The target is an HNH nuclease domain-containing protein, possibly just one domain of it. The site spans short helical stretches, the loops around them and the C-terminal tail, and it mixes exposed hydrophobic side chains with several aspartates.

Target sequence: MIGRPKWGGQVAKTLTSLTLATYGRVCHLCGRPGASTADHVIPRSRGGRDALDNLRPAHLSCNQSRGDMTLDEWFASHPLPSVVDLAPSRDW

The starting binder is an antibody Fv: VH: QVQLVQSGAEVKKPGASVKVSCKAFGYTFTDYAVHWVRQAPGQGLEWVGWIVPDNGGTRYAQKFQGRVTMTRDTSISTAYMELSRLRSDDTAVYYCARGSSRHLYGGLDYWGQGTMVTVSS VL: DIQMTQSPSSVSASVGDRVTIACQASQSVESLLNWYQQRPGKAPQLLIYKASNLQSGVPSRFSGSGSGTDFTLTINSLQPEDFATYYCQQDVLLSLTFGGGTKLEIK

Predicted starting complex, target first:
């Protein structure tokens, strides 16, 4: 807590650019294109680090609506689109 | 049908490099991440890294940083993993696998058949 | 990195049994945990994603549960083709990590 800088400024700008360059621009919270922000997978208030492995693309609106919800809380009311793949890599 | 087809087995000497290919079929190659996962004989699965074919963005497991390079050629829907300065403990089957969706938390839903890389003197 | 610990490392069971395999994460992965089956000499196959969602085509005898750090894969009414090694894998942090595997042997 003490000594942890707030999320913002040049650091957030740099990590956001890296997040979008690394993961693309589809929002991890809604599954639709047009993401412009980086969202912490594990929120900062829950101990999430400001690191690329803990960041994913998100729309600003989705990011703000999520707040510090866990992903379980978020997806309970905001399910992602189903993965559509009719043929598994092995016959079952 | 979604399919990932990998290049054939390789036998290498310590200090050499190996480049494994993974050709994608049956889906839009640039819409999904490609992960590389290896498995030493009788051992578990180890993530090596990934590439996003759309923009070429990569991330590597720390253990492989500096020795692995992942690239792709979107014109032939093919991803590549090159591992350099090989040593005997790099002997493993190397798999490519598709991230279920570049947008979703869906796991690694399709895997290549694996490429055995043997490093021996 | 998030460490994934599976237990047991191996289990023997009979056809028709119910088998439970556990996976523990060193820190919360929420529900972002996947399960894979690997038959001898074959590539792994996705069984379950996001803790409890069955991948398309996977038989309903497989199920997953858990969130946070403790997860369970359950196979109801074990079949001979279920002889395999099972891996969990966290999907929260990009440096993906797998459990050490649980080998299921059919009596």
């Amino acid at each position: 807590m003490i000594g942890r800088p707030k999320w913002g400024g040049q650091v957030a700008k740099t990590l956001t650019s890296l997040t979008l360059a690394t993961y693309g621009r589809v929002c991890h919270l809604c599954g639709r294109p047009g993401a412009s922000t980086a969202d912490h997978v594990i929120p900062r208030s829950r101990g999430g680090r400001d690191a690329l492995d803990n960041l994913r693309p998100a729309h600003l609106s989705c990011n703000q609506s999520r707040g510090d919800m866990t992903l379980d809380e978020w997806f309970a009311s905001h399910p992602l689109p189903s993965v559509v793949d009719l043929a598994p890599s092995r016959d079952w | 049908q979604v399919q990932l087809v990998q290049s054939g087995a390789e036998v290498k000497k310590p200090g050499a490099s190996v480049k494994v290919s993974c050709k994608a079929f049956g889906y839009t190659f640039t819409d999904y991440a490609v992960h590389w996962v290896r498995q030493a004989p009788g051992q578990g699965l180890e993530w090596v890294g990934w590439i996003v074919p759309d923009n070429g963005g990569t991330r590597y497991a720390q253990k492989f940083q500096g020795r692995v390079t992942m690239t792709r050629d979107t014109s032939i829907s093919t991803a590549y993993m090159e591992l350099s300065r090989l040593r005997s403990d790099d002997t493993a089957v190397y798999y490519c696998a598709r991230g279920s969706s570049r947008h979703l938390y869906g796991g690694l839903d399709y895997w290549g058949q694996g490429t055995m890389v043997t490093v021996s003197s | 990195d998030i460490q994934m610990t599976q237990s047991p490392s191996s289990v023997s069971a009979s056809v028709g049994d119910r088998v439970t395999i556990a996976c523990q994460a060193s820190q919360s992965v929420e529900s972002l945990l996947n399960w894979y089956q690997q038959r001898p000499g074959k590539a792994p196959q996705l069984l379950i994603y996001k803790a409890s969602n069955l991948q398309s085509g996977v038989p309903s005898r497989f199920s997953g549960s858990g969130s946070g750090t403790d997860f369970t894969l359950t196979i109801n009414s074990l079949q001979p083709e279920d002889f395999a090694t099972y891996y969990c894998q966290q999907d929260v942090l990009l440096s993906l990590t797998f459990g050490g595997g649980t080998k299921l042997e059919i009596k």

Heavy and light chain residues carry the prefixes H: and L:, target residues have no prefix, and numbering is sequential along each chain. However plausible they look, all the structures and binding effects here are computed predictions, not measurements. Each step is built on and compared with the reference, meaning the best design so far.

The first step swaps H:tyrosine 110 to serine in CDR-H3, removing a residue that lies against Asp85 and Ser89 and hydrogen-bonds to the backbone of Ala87. The variant ranks about level with the reference, which stays in place. Serine finds no lasting partner, so the tyrosine's hold on the tail seems to contribute little.

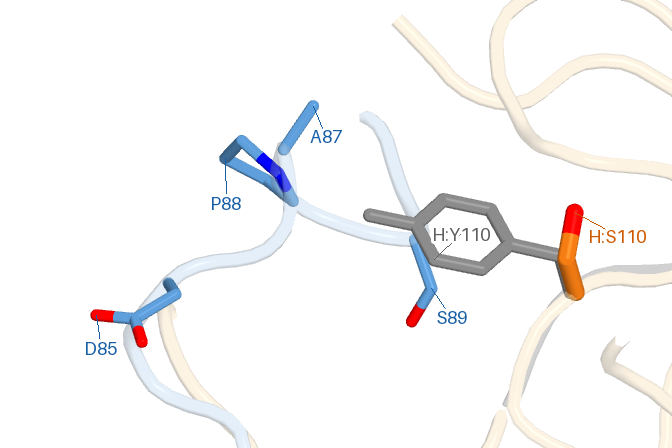
H:tyrosine 110 to serine near Asp85, Ala87 and Ser89, with the old side chain in gray, the new one in orange and target residues in blue. These views use one predicted model apiece and draw its polar contacts as dashes; some don't hold up in repeat predictions, and the text doesn't count them.

Step two combines L:lysine 50 to isoleucine, L:serine 56 to lysine and L:leucine 93 to glutamate. In CDR-L2, L:Lys50 has no regular contact and L:Ser56 grazes Asp85 and Pro88, while L:Leu93 in CDR-L3 rests on Asn54. The combination ranks far lower and is dropped. The complex cannot be modelled reliably. A glutamate near Asp53 could be unfavorable, but the effects of these swaps cannot be separated.

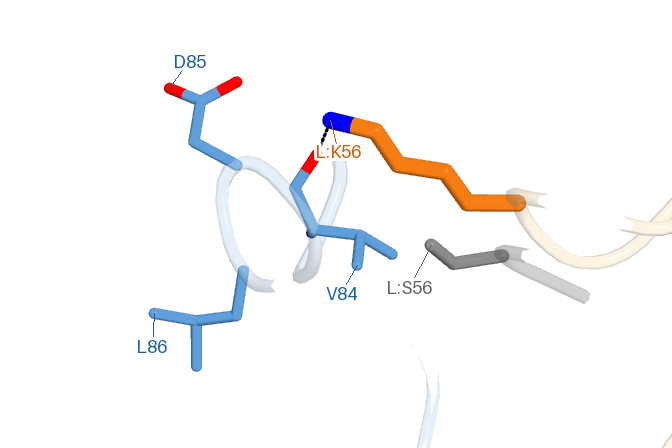
L:serine 56 to lysine, shown with Val84, Asp85 and Leu86.

Next comes H:tyrosine 105 to glutamate. This CDR-H3 tyrosine hydrogen-bonds to His28 and nestles against His28, Leu71 and Phe75. The swap is predicted to impair binding severely and is not kept. No dependable binding geometry emerges, but a small, charged side chain is presumably a poor match for this largely hydrophobic patch.

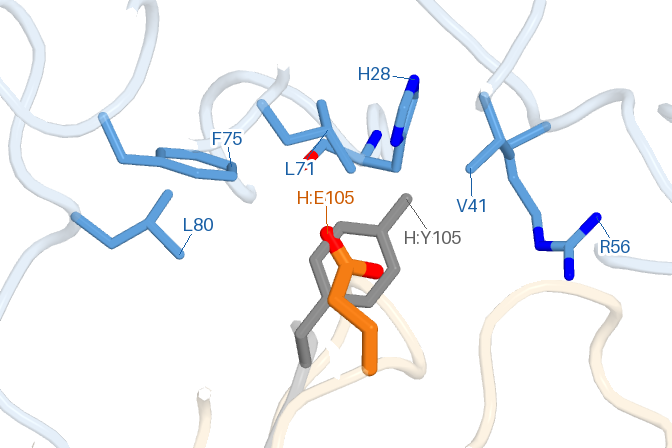
H:tyrosine 105 to glutamate among His28, Leu71 and Phe75.

In the same loop, step four changes H:arginine 102 to leucine, where the arginine only brushes Val26. The ranking hardly moves, and the reference stands. Leucine makes no persistent contact, which suggests a peripheral position.

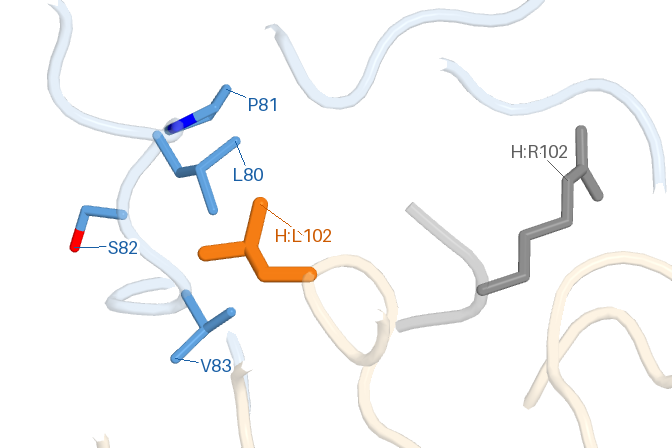
H:arginine 102 to leucine near Leu80, Pro81 and Val83, with the old binder superimposed on the new pose.

Step five takes L:leucine 32 to asparagine in CDR-L1, where the leucine leans on Leu71. This variant underperforms badly in silico and is discarded. Its placement on the target is too uncertain to read contacts from. Since the side chains are similar in size, the likely problem is a polar amide facing a nonpolar surface.

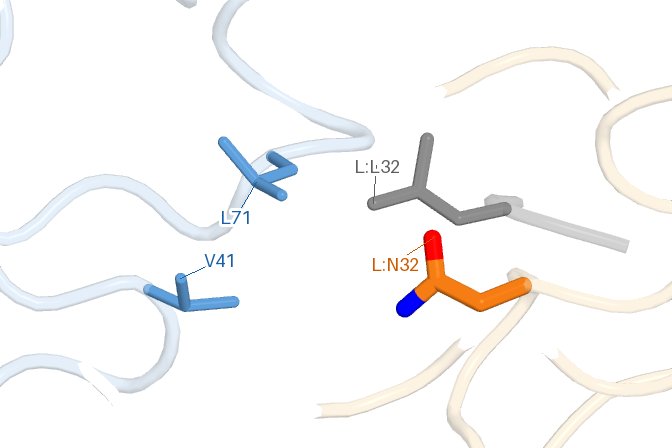
L:leucine 32 to asparagine beside Val41 and Leu71.

Step six joins H:glycine 57 to lysine, H:tyrosine 110 to asparagine and L:leucine 94 to isoleucine. H:Gly57 in CDR-H2 just reaches Ala21, and H:Tyr110 lies along the tail. L:Leu94 in CDR-L3 contacts Tyr23 and Asp53, bonding to the latter backbone to backbone. The design ranks worse and is set aside. The lysine meets Thr22, the asparagine only skims the tail, and the isoleucine stays against Asp53 but loses Tyr23 and the hydrogen bond. Because position 110 tolerates serine, the losses at 94 are a reasonable, though unproven, suspect.

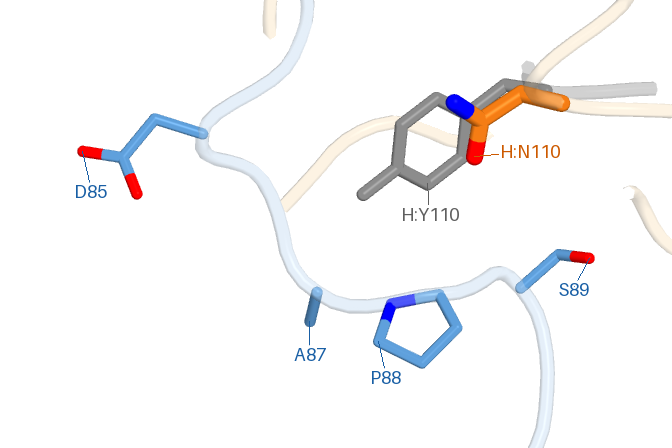
H:tyrosine 110 to asparagine, with Asp85, Ala87, Pro88 and Ser89.

In step seven, the swap is H:valine 52 to asparagine, at a CDR-H2 position that sits against Tyr23. It outperforms the reference in silico by a wide margin and becomes the new reference. The asparagine hydrogen-bonds to the backbone of Tyr23, probably satisfying a polar group that valine could only cover.

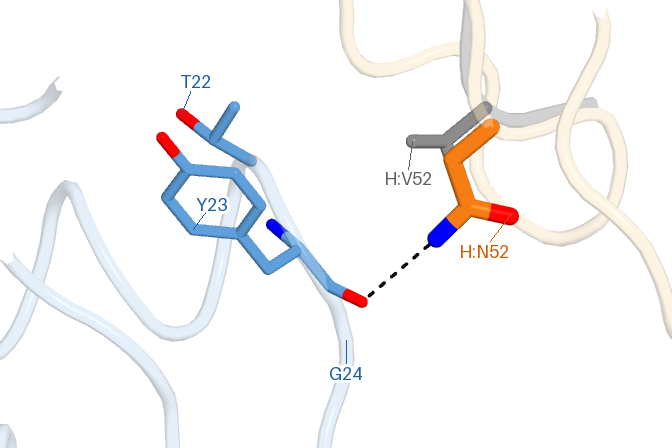
H:valine 52 to asparagine next to Thr22, Tyr23 and Gly24.

Step eight turns H:asparagine 52 to aspartate, replacing the amide bonded to Tyr23 with a carboxylate of nearly the same shape. The result ranks far worse, so asparagine stays. Aspartate loses the bond and makes only glancing contact with Tyr23 and Gly24. The position apparently needs a hydrogen-bond donor, which neither the aspartate nor the valine side chain offers.

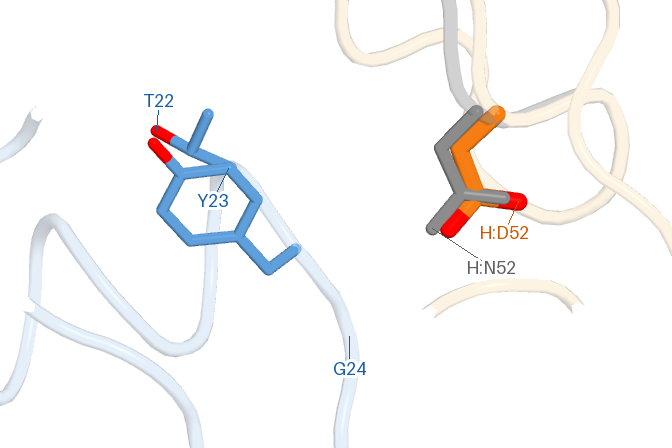
H:asparagine 52 to aspartate next to Thr22, Tyr23 and Gly24.

Step nine changes H:tyrosine 105 to leucine, again replacing the residue that bonds to His28 and touches Leu71 and Phe75. Binding is predicted to be greatly impaired, and tyrosine is retained. There is no trustworthy model of this complex, but hydrophobicity alone seems insufficient: leucine lacks the reach, the flat ring and the hydroxyl.

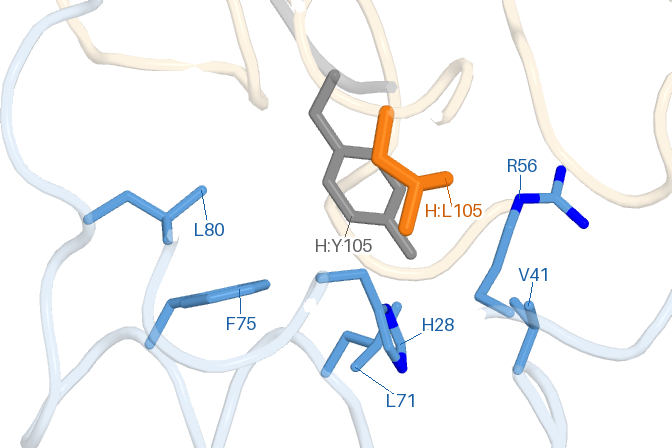
H:tyrosine 105 to leucine among His28, Leu71 and Phe75.

Step ten brings together H:tryptophan 50 to methionine, H:tyrosine 105 to tryptophan and L:leucine 93 to histidine. In the reference, H:Trp50 of CDR-H2 covers Thr22 and Tyr23, H:Tyr105 spans His28, Leu71 and Phe75, and L:Leu93 touches Ile42, Asp53 and Asn54. The set ranks much lower and is not carried forward. The new tryptophan bonds to His28 and makes broad contact, but methionine scarcely reaches Thr22 and histidine loses Ile42. The hydrogen bonds from H:Asn52 to Tyr23 and from L:Leu94 to Asp53 also vanish. These losses may outweigh any local gain, though no single swap can be blamed.

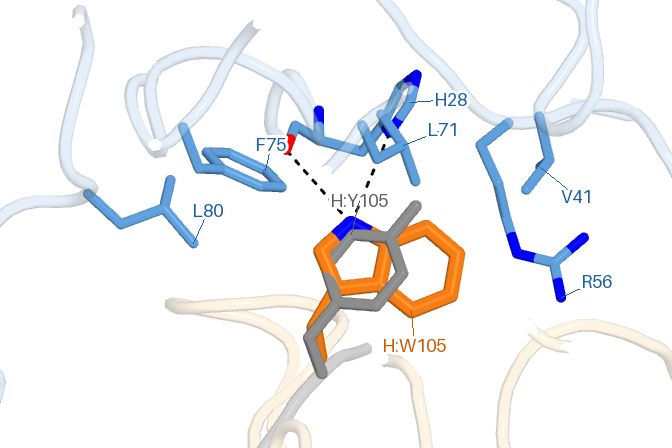
H:tyrosine 105 to tryptophan, with His28, Val41, Arg56, Leu71 and Phe75.

Step eleven swaps L:valine 92 to leucine in CDR-L3, where valine contacts Ile42. This ranks higher and takes over as the reference. Leucine reaches Val41 as well as Ile42, and the wider hydrophobic cover plausibly more than offsets the loss of hydrogen bonds from L:Leu94 and L:Ser95 to Asp53.

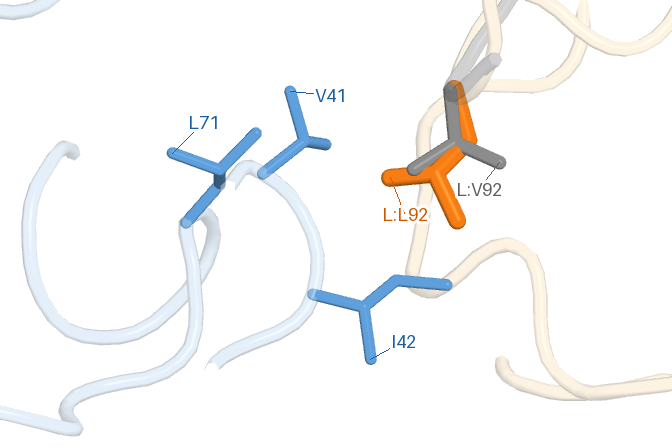
L:valine 92 to leucine beside Val41, Ile42 and Leu71.

Step twelve is L:serine 31 to threonine. This CDR-L1 serine hydrogen-bonds to Asp72 through both backbone and side chain. The variant underperforms in silico, so serine remains. Threonine preserves those bonds and adds packing against Asp72, while H:His103 slips off Val26 and the bonds to Asp53 return. The contacts do not clearly explain the decline.

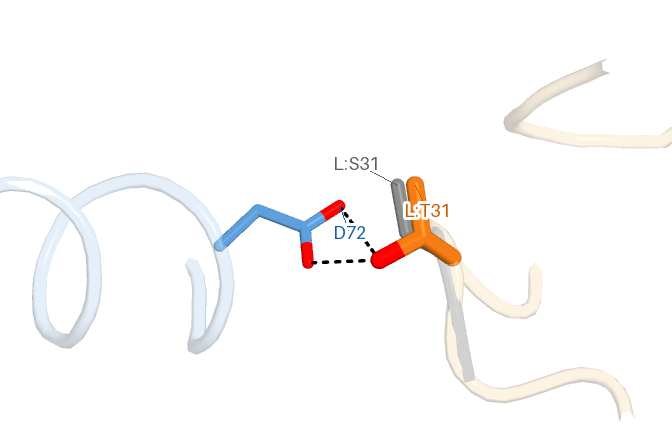
L:serine 31 to threonine beside Asp72.

Step thirteen changes H:tryptophan 50 to leucine, replacing the indole that lies over Thr22 and Tyr23. It is predicted to impair binding and is left behind. Leucine only grazes Thr22, H:Asn55 loses a hydrogen bond to that residue's backbone, and H:His103 parts from Tyr23. As with methionine, the smaller side chain seems unable to fill the space.

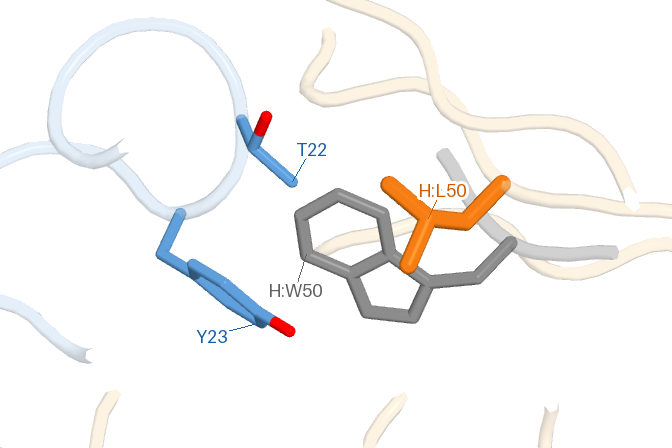
H:tryptophan 50 to leucine, with Thr22 and Tyr23.

Step fourteen combines H:alanine 33 to phenylalanine, L:leucine 32 to phenylalanine and L:serine 95 to proline. H:Ala33 in CDR-H1 has no stable contact, and in this reference L:Leu32 and L:Ser95 merely brush Leu71 and Asp53, respectively. The design ranks better, and all three swaps enter the reference. H:Phe33 settles against Tyr23, L:Phe32 meets Leu71 and Phe75, and L:Pro95 stays marginal to Asp53, which gains a salt bridge with H:Arg59. Aromatic rings filling gaps are a likely explanation, and proline may stiffen CDR-L3, but the credit belongs to the set.

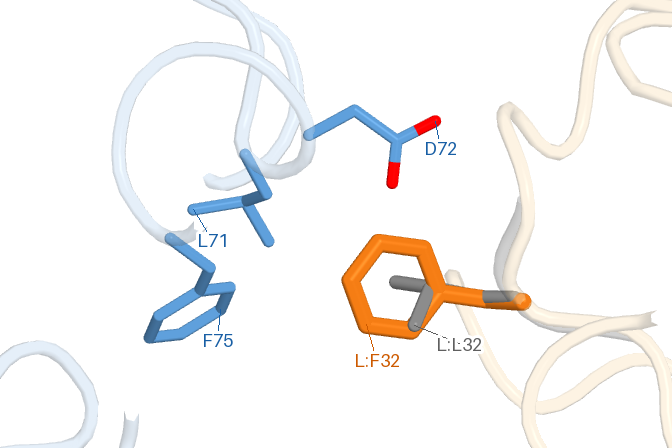
L:leucine 32 to phenylalanine near Leu71, Asp72 and Phe75.

Step fifteen groups H:tyrosine 110 to serine, L:leucine 93 to lysine and L:leucine 94 to asparagine. The tyrosine now rests on Pro88, L:Leu93 on Val41, Ile42 and Asn54, and L:Leu94 on Tyr23 and Asp53. The variant ranks lower and is not adopted. Serine lets go of the target and lysine makes only faint contact, although asparagine hydrogen-bonds to Tyr23 and remains against Asp53. Some light-chain framework packing on Trp92 also disappears. The serine swap is neutral in the starting design, so giving up the hydrophobic leucines is the more probable cost.

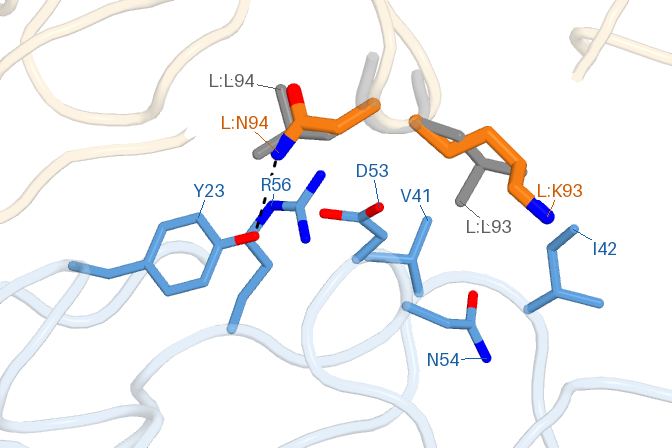
L:leucine 93 to lysine and L:leucine 94 to asparagine, with Tyr23, Val41, Ile42, Asp53 and Asn54.

The best design overall comes from step fourteen and ranks far higher than the start. It carries H:Phe33, H:Asn52, L:Phe32, L:Leu92 and L:Pro95, and its interface is modelled with confidence.

Its sequence: VH: QVQLVQSGAEVKKPGASVKVSCKAFGYTFTDYFVHWVRQAPGQGLEWVGWINPDNGGTRYAQKFQGRVTMTRDTSISTAYMELSRLRSDDTAVYYCARGSSRHLYGGLDYWGQGTMVTVSS VL: DIQMTQSPSSVSASVGDRVTIACQASQSVESFLNWYQQRPGKAPQLLIYKASNLQSGVPSRFSGSGSGTDFTLTINSLQPEDFATYYCQQDLLLPLTFGGGTKLEIK

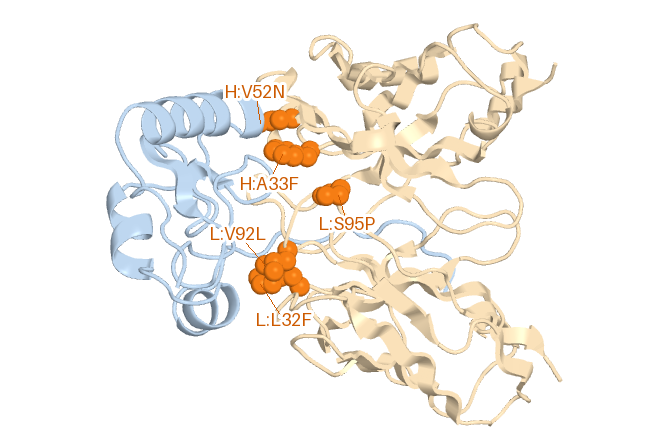
The whole final complex, with the target in pale blue, the binder in pale orange and side chains that differ from the start as orange spheres.

Against this target, the predictions favor large hydrophobic side chains accompanied by well-placed hydrogen bonds. Around Thr22 and Tyr23, that means the broad ring of H:Trp50 and a neutral donor, H:Asn52, for the target backbone. The patch formed by His28, Leu71 and Phe75 prefers H:Tyr105, with both ring and hydroxyl. H:Phe33 and L:Phe32 extend aromatic cover over these regions, though they are supported only jointly with L:Pro95. In CDR-L3, L:Leu92 and L:Leu93 suit the surface at Val41 and Ile42, and L:Leu94 suits Tyr23. The small L:Ser31 pairs with Asp72, H:Arg59 pairs with Asp53, and the light-chain framework cradles Trp92, although these last two interactions are not probed directly.

H:Arg102 and H:Tyr110 each tolerate the one swap tried alone. The predictions argue against an acid at heavy positions 52 or 105, leucine in place of H:Trp50 or H:Tyr105, threonine at light position 31 and asparagine at light position 32. More tentatively, they also disfavor polar or charged replacements for L:Leu93 and L:Leu94.